# A helical minibinder against a DUF2087 protein

The surface covered by this binder was mostly helical. It belonged to a DUF2087 domain-containing protein from Chloroflexota, and it combined a cluster of aromatic side chains with small residues and charged groups. The binder was a 69-residue miniprotein with two helices.

Target sequence: MRVVSLEINPSYYRKLFAQWTSNHPSLPEFPEDQKQRLVALHFVMMAFEEGVDYSEEDLNQGIRDRNLFATDHVQIRLSLINNGFLIQIKGSGTDSYRPSRLYLNKANWDPSIPGIS

Starting binder: SPRRERLERELRSLEAQIATVNRRIVFLLRRQAEAPEHDPGDDRELERLEAENYDLFLQWEAVRKLLAQ

Predicted structure:
């Protein structure tokens, strides 16, 4: 049995962004749909530079700055790790976090989307 | 400072433009949900507005970052 590939192109991306940022009475919930979830996580991750290790404090602030949802930044950080956007690096005293490109294997991303190519 | 004041004016202008674009998007989405038949003209206009919305967000974010420095 073949799994259907997820296709993520710029128009889909921008459509979701508009849905989430439209003038609503309250913030939307973090999407349960896998394809929508990947777009939401990618949007957050584009605040961070590849090759930089972030403290938990700096990572959390970057997530909060781009969090479009009522969902807490801790839950979003866990979703980033679980979906291959972020690697947690265990330290002796505190952890650090590194952007990861493993998420690229979760969908067919259009190369014109920032950070894909 | 004059630079900070200019950036703050730009930020408010971008926020107003985003609000306007969002209202237009909501209007078209509501019209599509209520229409008995799909209008391809609304699709093209929504795509244009959705692209503008995203571009305005990026401009807004860039100005916010400059103000935070």
């Amino acid at each position: 049995m073949r799994v259907v590939s997820l296709e993520i192109n710029p128009s889909y991306y921008r459509k979701l962004f508009a849905q989430w940022t439209s003038n609503h009475p309250s913030l939307p919930e973090f999407p349960e749909d896998q394809k929508q979830r990947l777009v939401a996580l990618h949007f957050v991750m584009m605040a961070f530079e590849e090759g930089v290790d972030y403290s938990e404090e700096d990572l959390n602030q970057g997530i909060r700055d781009r969090n479009l949802f009522a969902t807490d930044h801790v839950q979003i950080r866990l979703s980033l790790i679980n979906n291959g956007f972020l690697i947690q690096i265990k330290g002796s005293g505190t952890d650090s976090y590194r952007p990861s490109r493993l998420y690229l294997n979760k969908a067919n991303w259009d190369p014109s989307i920032p950070g894909i190519s | 400072s004059p630079r900070r004041e200019r950036l703050e004016r730009e930020l408010r202008s971008l926020e107003a433009q985003i609000a306007t674009v969002n209202r237009r998007i909501v209007f078209l989405l509501r019209r599509q949900a209520e229409a008995p038949e799909h209008d391809p003209g609304d699709d093209r206009e929504l795509e244009r507005l959705e692209a503008e919305n995203y571009d305005l967000f990026l401009q807004w974010e860039a100005v916010r970052k400059l103000l935070a420095q």

All structures and outcomes here were predicted computationally, and none was tested by experiment. Each trial mutated the best binder so far, called the incumbent, and was judged against it. Mutated positions always refer to the binder.

## The second helix

Trial 1 changed E to Y at position 61, where the glutamate formed a salt bridge with target R66. The mutation was predicted to diminish binding sharply. The variant had no reliable placement on the target, suggesting that tyrosine, with these neighbours, could not make up for the lost charge pair.

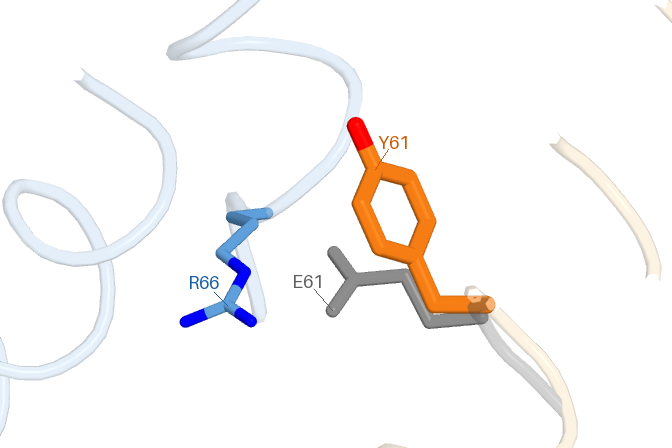
E to Y at position 61 is overlaid on the earlier pose near target R66, with the old side chain gray, the new one orange and the target blue. Here and below, any dashes link polar atoms that lie close in one sampled model; some don't hold up in repeat predictions, and the text doesn't count them.

Trial 2 changed N to I at position 53. The asparagine lay against target F17 and hydrogen-bonded to target T21. Predicted binding fell steeply, and no dependable complex emerged. Isoleucine is similar in size, but its side chain cannot form a hydrogen bond, which probably mattered beside the threonine hydroxyl.

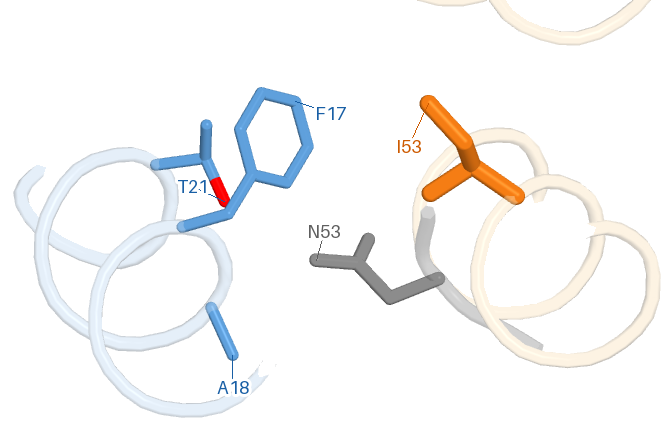
N to I at position 53 is shown with target F17, A18 and T21.

Trial 3 replaced the same partner of target F17 and T21, changing N to V at position 53. This too was predicted to diminish binding greatly, leaving the binder's position uncertain. Since a smaller hydrophobic residue also fared poorly, lost polarity or branching near the backbone seemed a likelier cause than bulk.

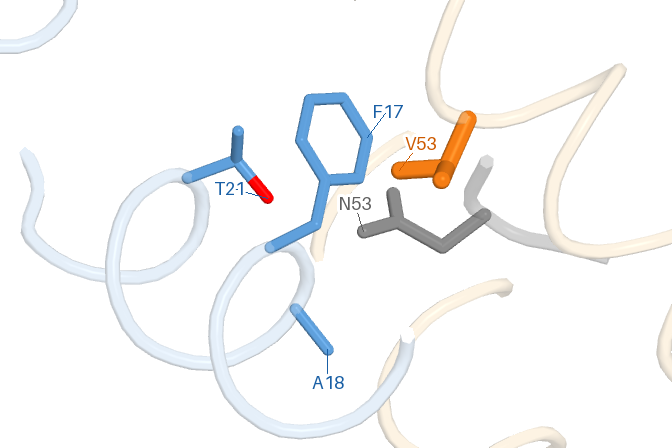
N to V at position 53 appears beside target F17, A18 and T21.

Trial 4 changed R to N at position 64, which had no consistent contact with the target. A large loss of binding was predicted, with no trustworthy docking arrangement. The contacts did not explain this, although asparagine is a poor helix former and may have loosened the end of the helix.

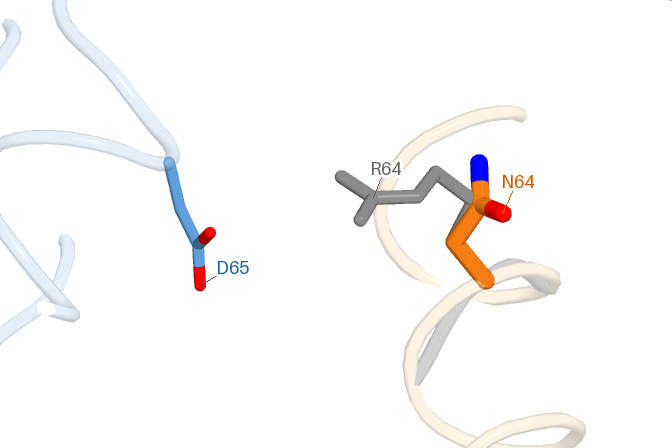
N in place of R at position 64 is overlaid on the earlier pose near target D65.

Trial 5 combined E to V at position 50, F to Y at position 57 and E to W at position 61. Binder E50 had rested against target R14, K15 and A18, with a salt bridge to K15. Binder F57 had touched target F17 and F43, and binder E61 had paired with target R66. Predicted binding was essentially unchanged, so the starting design remained the incumbent.

The valine and tryptophan kept their predecessors' neighbours without the salt bridges, and the tyrosine met target F17 and T21. Binder A51, N53 and Y54 lost their packing with target R14, F17 and F43, respectively. New nonpolar contact may have offset these losses.

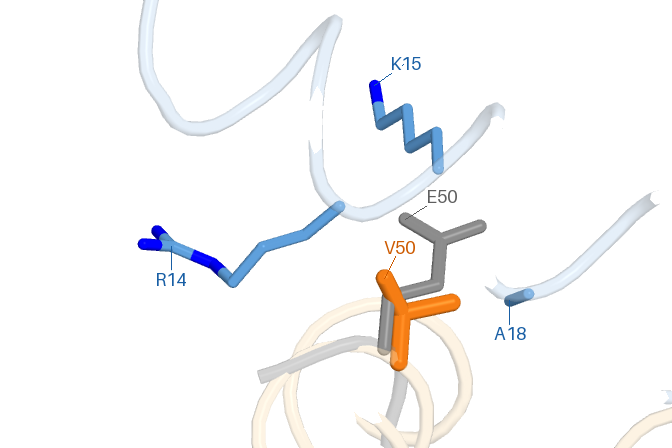
E to V at position 50 is shown with target R14, K15 and A18.

## Around target T21 and S22

Trial 6 changed N to L at position 22, a first-helix residue lying against target S22. Leucine was predicted to diminish binding severely, and the binder could not be placed with confidence. A hydrocarbon side chain was plausibly a poorer neighbour for serine than an amide.

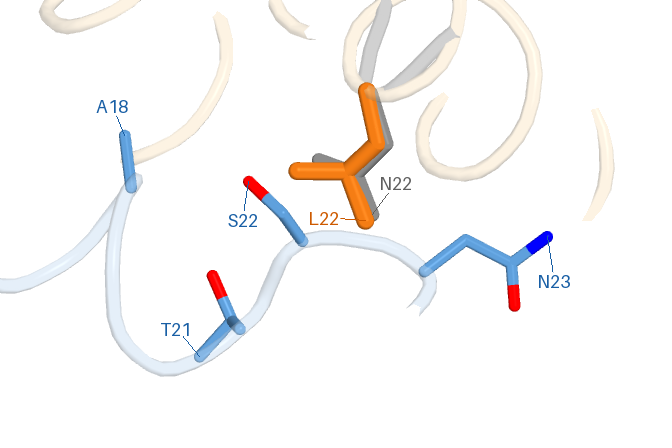
N to L at position 22 is overlaid on the earlier pose beside target A18, T21, S22 and N23.

Trial 7 changed N to Q at position 53, lengthening the residue that touched target F17 and hydrogen-bonded to target T21. The prediction was for much weaker binding, without a settled pose. Glutamine retains the amide, so polarity alone was apparently insufficient. Together with isoleucine and valine, it suggested a need for a polar group at asparagine's reach.

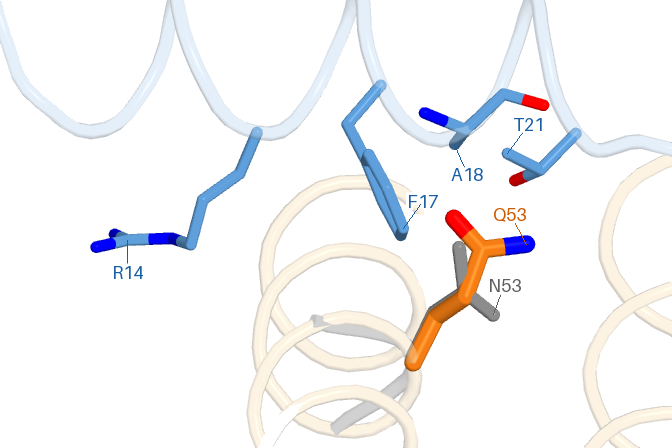
N to Q at position 53 appears with target R14, F17, A18 and T21.

Trial 8 changed L to W at position 29, where leucine made no lasting target contact. This mutation was predicted to boost binding, and the variant became the incumbent. The tryptophan lay across target A18, Q19 and S22, while binder N22 gained a hydrogen bond to target S22. The broad indole ring probably spanned a gap that leucine could not, steadying the first helix against the target.

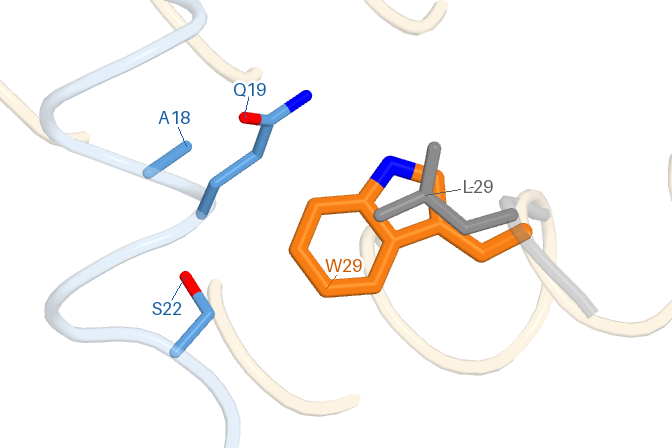
L to W at position 29 is shown with target A18, Q19 and S22.

## The aromatic patch and target R66

Trial 9 combined N to S at position 53, F to Y at position 57 and E to F at position 61. In the new incumbent, the asparagine only grazed target F17, A18, T21 and S22. The phenylalanine contacted target F17 and F43, and the glutamate paired with target R66. Together the mutations were predicted to diminish binding greatly.

The binder shifted, leaving S53 in faint contact with target F17 and T21, the tyrosine against target T21, and the new phenylalanine just brushing target D65. Losing both aromatic packing and the salt bridge was a likely cause, but no single mutation could be blamed.

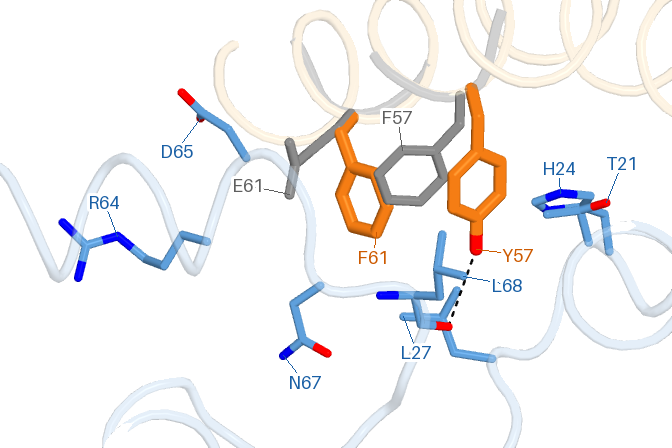
F to Y at position 57 and E to F at position 61 are shown, with the old binder overlaid on the new pose, near target T21, H24, D65 and L68.

Trial 10 combined Y to F at position 54, F to H at position 57 and E to Y at position 61. Binder Y54 had nestled among target Y13, R14, F17 and F43. Binder F57 had shared target F17 and F43, and binder E61 had formed the salt bridge to target R66. The set was predicted to boost binding, and all three mutations joined W29 in the incumbent.

Binder F54 kept the same neighbours, H57 met target F17 and T21, and Y61 lay against target F43 and R66. Elsewhere, binder E50 regained contact with target A18, N53 recovered its hydrogen bond to target T21, and L58 reached target M46. The tyrosine that had fared badly in trial 1 now covered target F43, which position 57 had relinquished. Its value therefore seemed to depend on its surroundings, and the gain could be credited only to the combination.

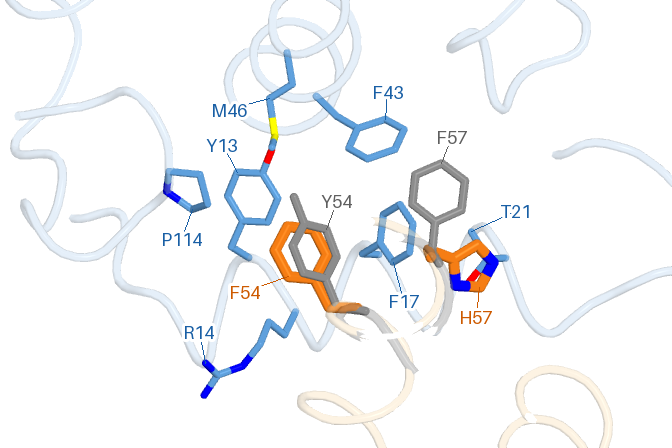
Y to F at position 54 and F to H at position 57 appear among target Y13, R14, F17, T21, F43 and M46.

Trial 11 changed E to D at position 50, Y to F at position 61 and L to A at position 66. The glutamate had contacted target R14, K15 and A18, pairing with the lysine. The tyrosine had touched target F43 and R66, while the leucine had no regular target partner. Predicted binding dropped sharply.

Binder D50 still touched target R14 and K15 but lost A18 and the salt bridge. Contacts at positions 61 and 66 were unchanged, yet binder L58 parted from target M46. Aspartate's shorter reach and weaker helix preference offered one explanation, though its effect was not isolated.

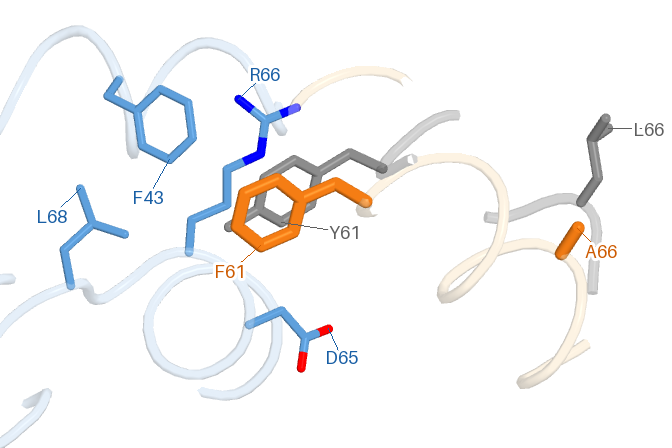
Y to F at position 61 and L to A at position 66 are shown with target F43, D65, R66 and L68.

## Along the target from S11 to S22

Trial 12 changed I to E at position 25, which lightly brushed target A18 and S22. Glutamate was predicted to diminish binding drastically, and no convincing pose remained. So light a contact hardly explained the loss, but a charge partly shielded from water at the interface could have been costly.

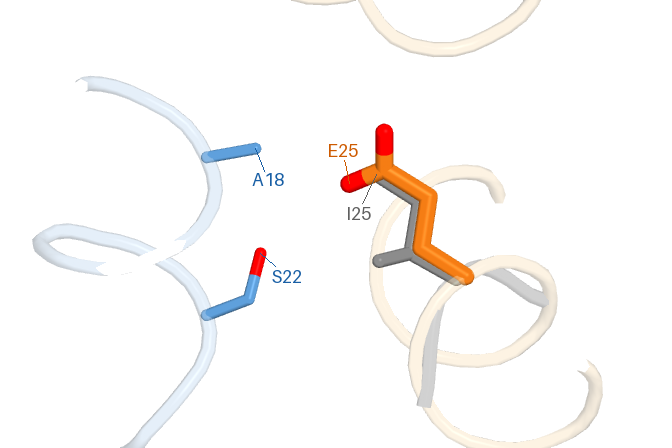
I to E at position 25 is overlaid on the earlier pose near target A18 and S22.

Trial 13 combined P to R at position 36, E to F at position 50 and Y to F at position 61. The proline sat in a loop without steady target contact. The glutamate touched target R14, K15 and A18, and the tyrosine touched target F43 and R66. Predicted binding held level, and the incumbent stayed.

Binder R36 found no partner, both phenylalanines preserved the earlier packing, and binder E47 gained a hydrogen bond to target S11. The salt bridge to target K15 thus appeared replaceable when packing at position 50 was maintained.

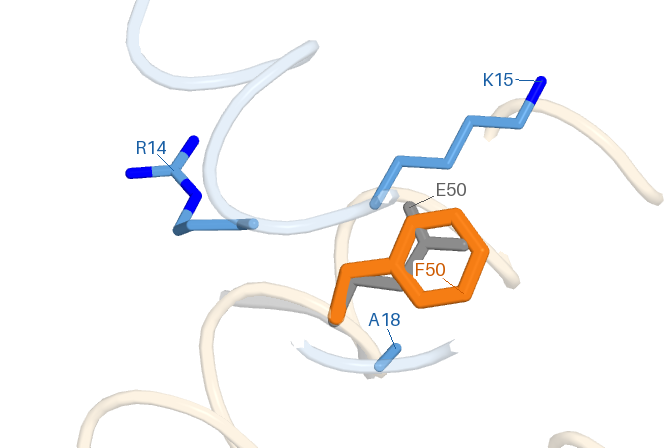
E to F at position 50 is shown against target R14, K15 and A18.

Trial 14 changed I to L at position 25, again at the fringe of target A18 and S22. It made little difference to predicted binding and was not retained. Leucine grazed only target A18. Set beside the glutamate result, this suggested that nonpolar character mattered more here than exact shape.

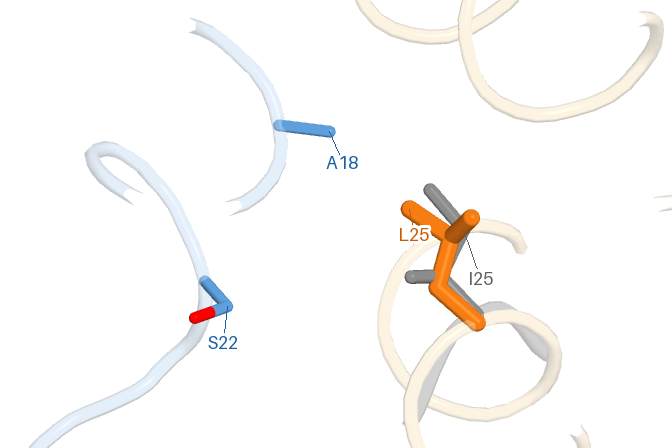
I to L at position 25 appears with target A18 and S22.

Trial 15 changed E to Q at position 47, which had a marginal contact with target S11. Binding was predicted to stay much the same, and the incumbent stood. Glutamine made no persistent contact, so neither the charge nor that light touch seemed important.

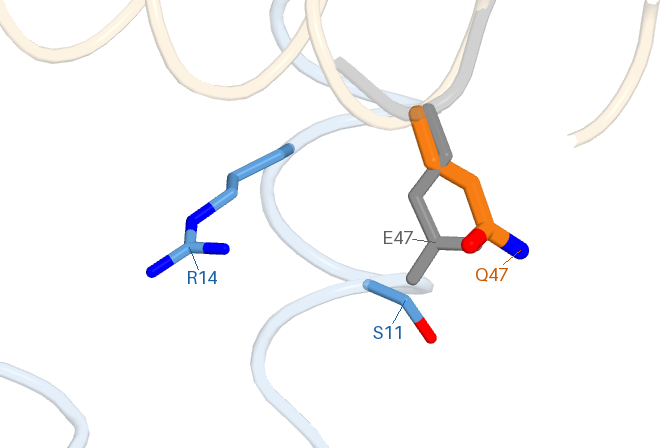
E to Q at position 47 is shown near target S11 and R14.

Trial 16 combined E to A at position 34, E to F at position 50 and Y to F at position 61. Binder E34 had no stable target contact, E50 lay against target R14, K15 and A18, and Y61 met target F43 and R66. The predicted effect was neutral, and none was carried forward. As in trial 13, the rings preserved the packing, the salt bridge to target K15 disappeared, and binder E47 hydrogen-bonded to target S11. The alanine did not engage the target and was probably a bystander.

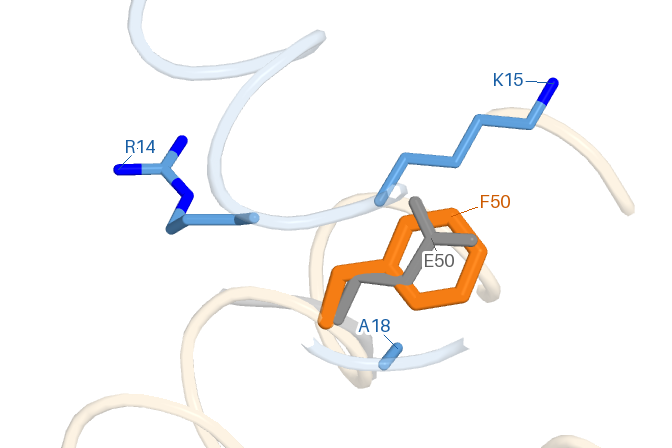
E to F at position 50 appears beside target R14, K15 and A18.

## The aromatic patch and target D65

Trial 17 changed F to V at position 54, whose ring sat among target Y13, R14, F17 and F43. The mutation was predicted to diminish binding severely, leaving no reliable complex. Valine was probably too short to fill the space occupied by the ring.

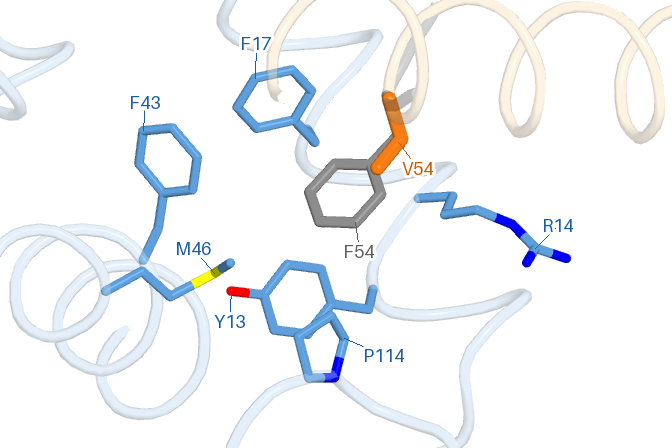
F to V at position 54 is overlaid on the earlier pose among target Y13, R14, F17 and F43.

Trial 18 changed R to H at position 64, where the incumbent's arginine now formed a salt bridge with target D65. Predicted binding scarcely moved, and arginine was kept. Histidine had no steady partner, so the bridge appeared dispensable. The earlier loss with asparagine may have reflected helix stability or the different background.

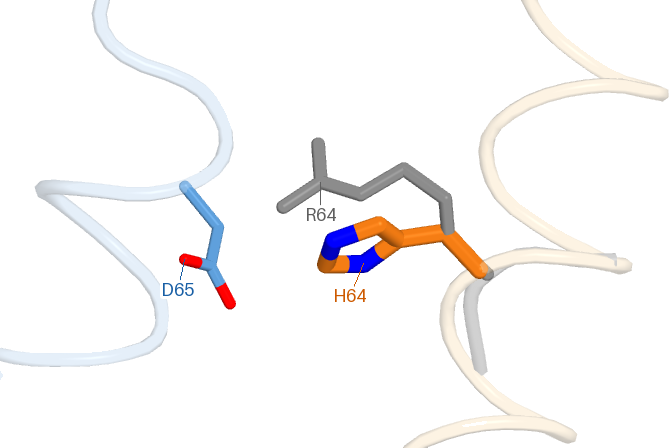
R to H at position 64 is shown with target D65.

Trial 19 changed F to W at position 54, enlarging the ring that contacted target Y13, R14, F17 and F43. Much weaker binding was predicted, and the binder's placement became uncertain. With phenylalanine and tyrosine accommodated but valine and tryptophan disfavored, the site seemed sized for a single six-membered ring.

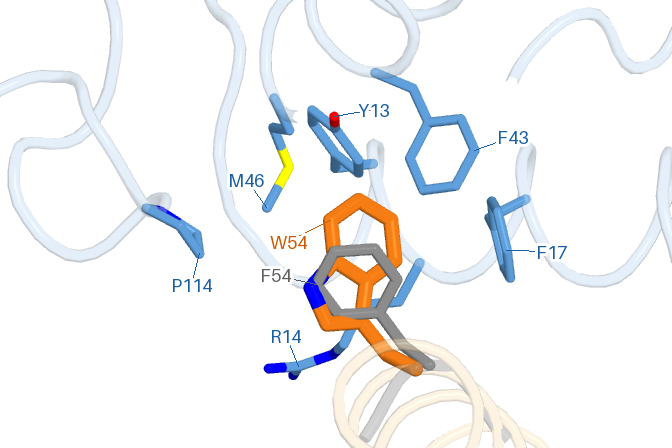
F to W at position 54 appears among target Y13, R14, F17 and F43.

## The whole interface

The best design was the incumbent from trial 10, carrying W29, F54, H57 and Y61. It was predicted to bind far better than the starting design, and its interface was modelled with confidence.

Final binder: SPRRERLERELRSLEAQIATVNRRIVFLWRRQAEAPEHDPGDDRELERLEAENFDLHLQWYAVRKLLAQ

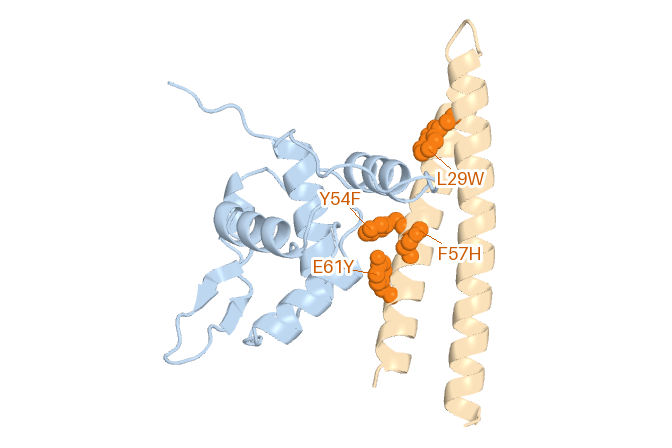
The final complex is shown with the target pale blue, the binder pale orange and the side chains that differ from the start as orange spheres.

The predictions favored an aromatic centre supported by short polar side chains. Binder position 54 called for a phenylalanine-sized ring against target Y13, R14, F17 and F43. Asparagines at positions 53 and 22 supplied hydrogen bonds to target T21 and S22, and tryptophan at position 29 extended the interface over target A18, Q19 and S22. Binder H57 and Y61 were favored in combination with F54, covering target F17, T21, F43 and R66.

Position 50 accepted glutamate, valine or phenylalanine in the combinations tried, each reaching target R14, K15 and A18, while position 25 suited an aliphatic residue. The predictions argued against replacing either asparagine, shrinking or enlarging the ring at position 54, or placing glutamate at position 25 or asparagine at position 64, and less certainly against aspartate at position 50. Individual salt bridges could often be given up, provided that the packing around them held.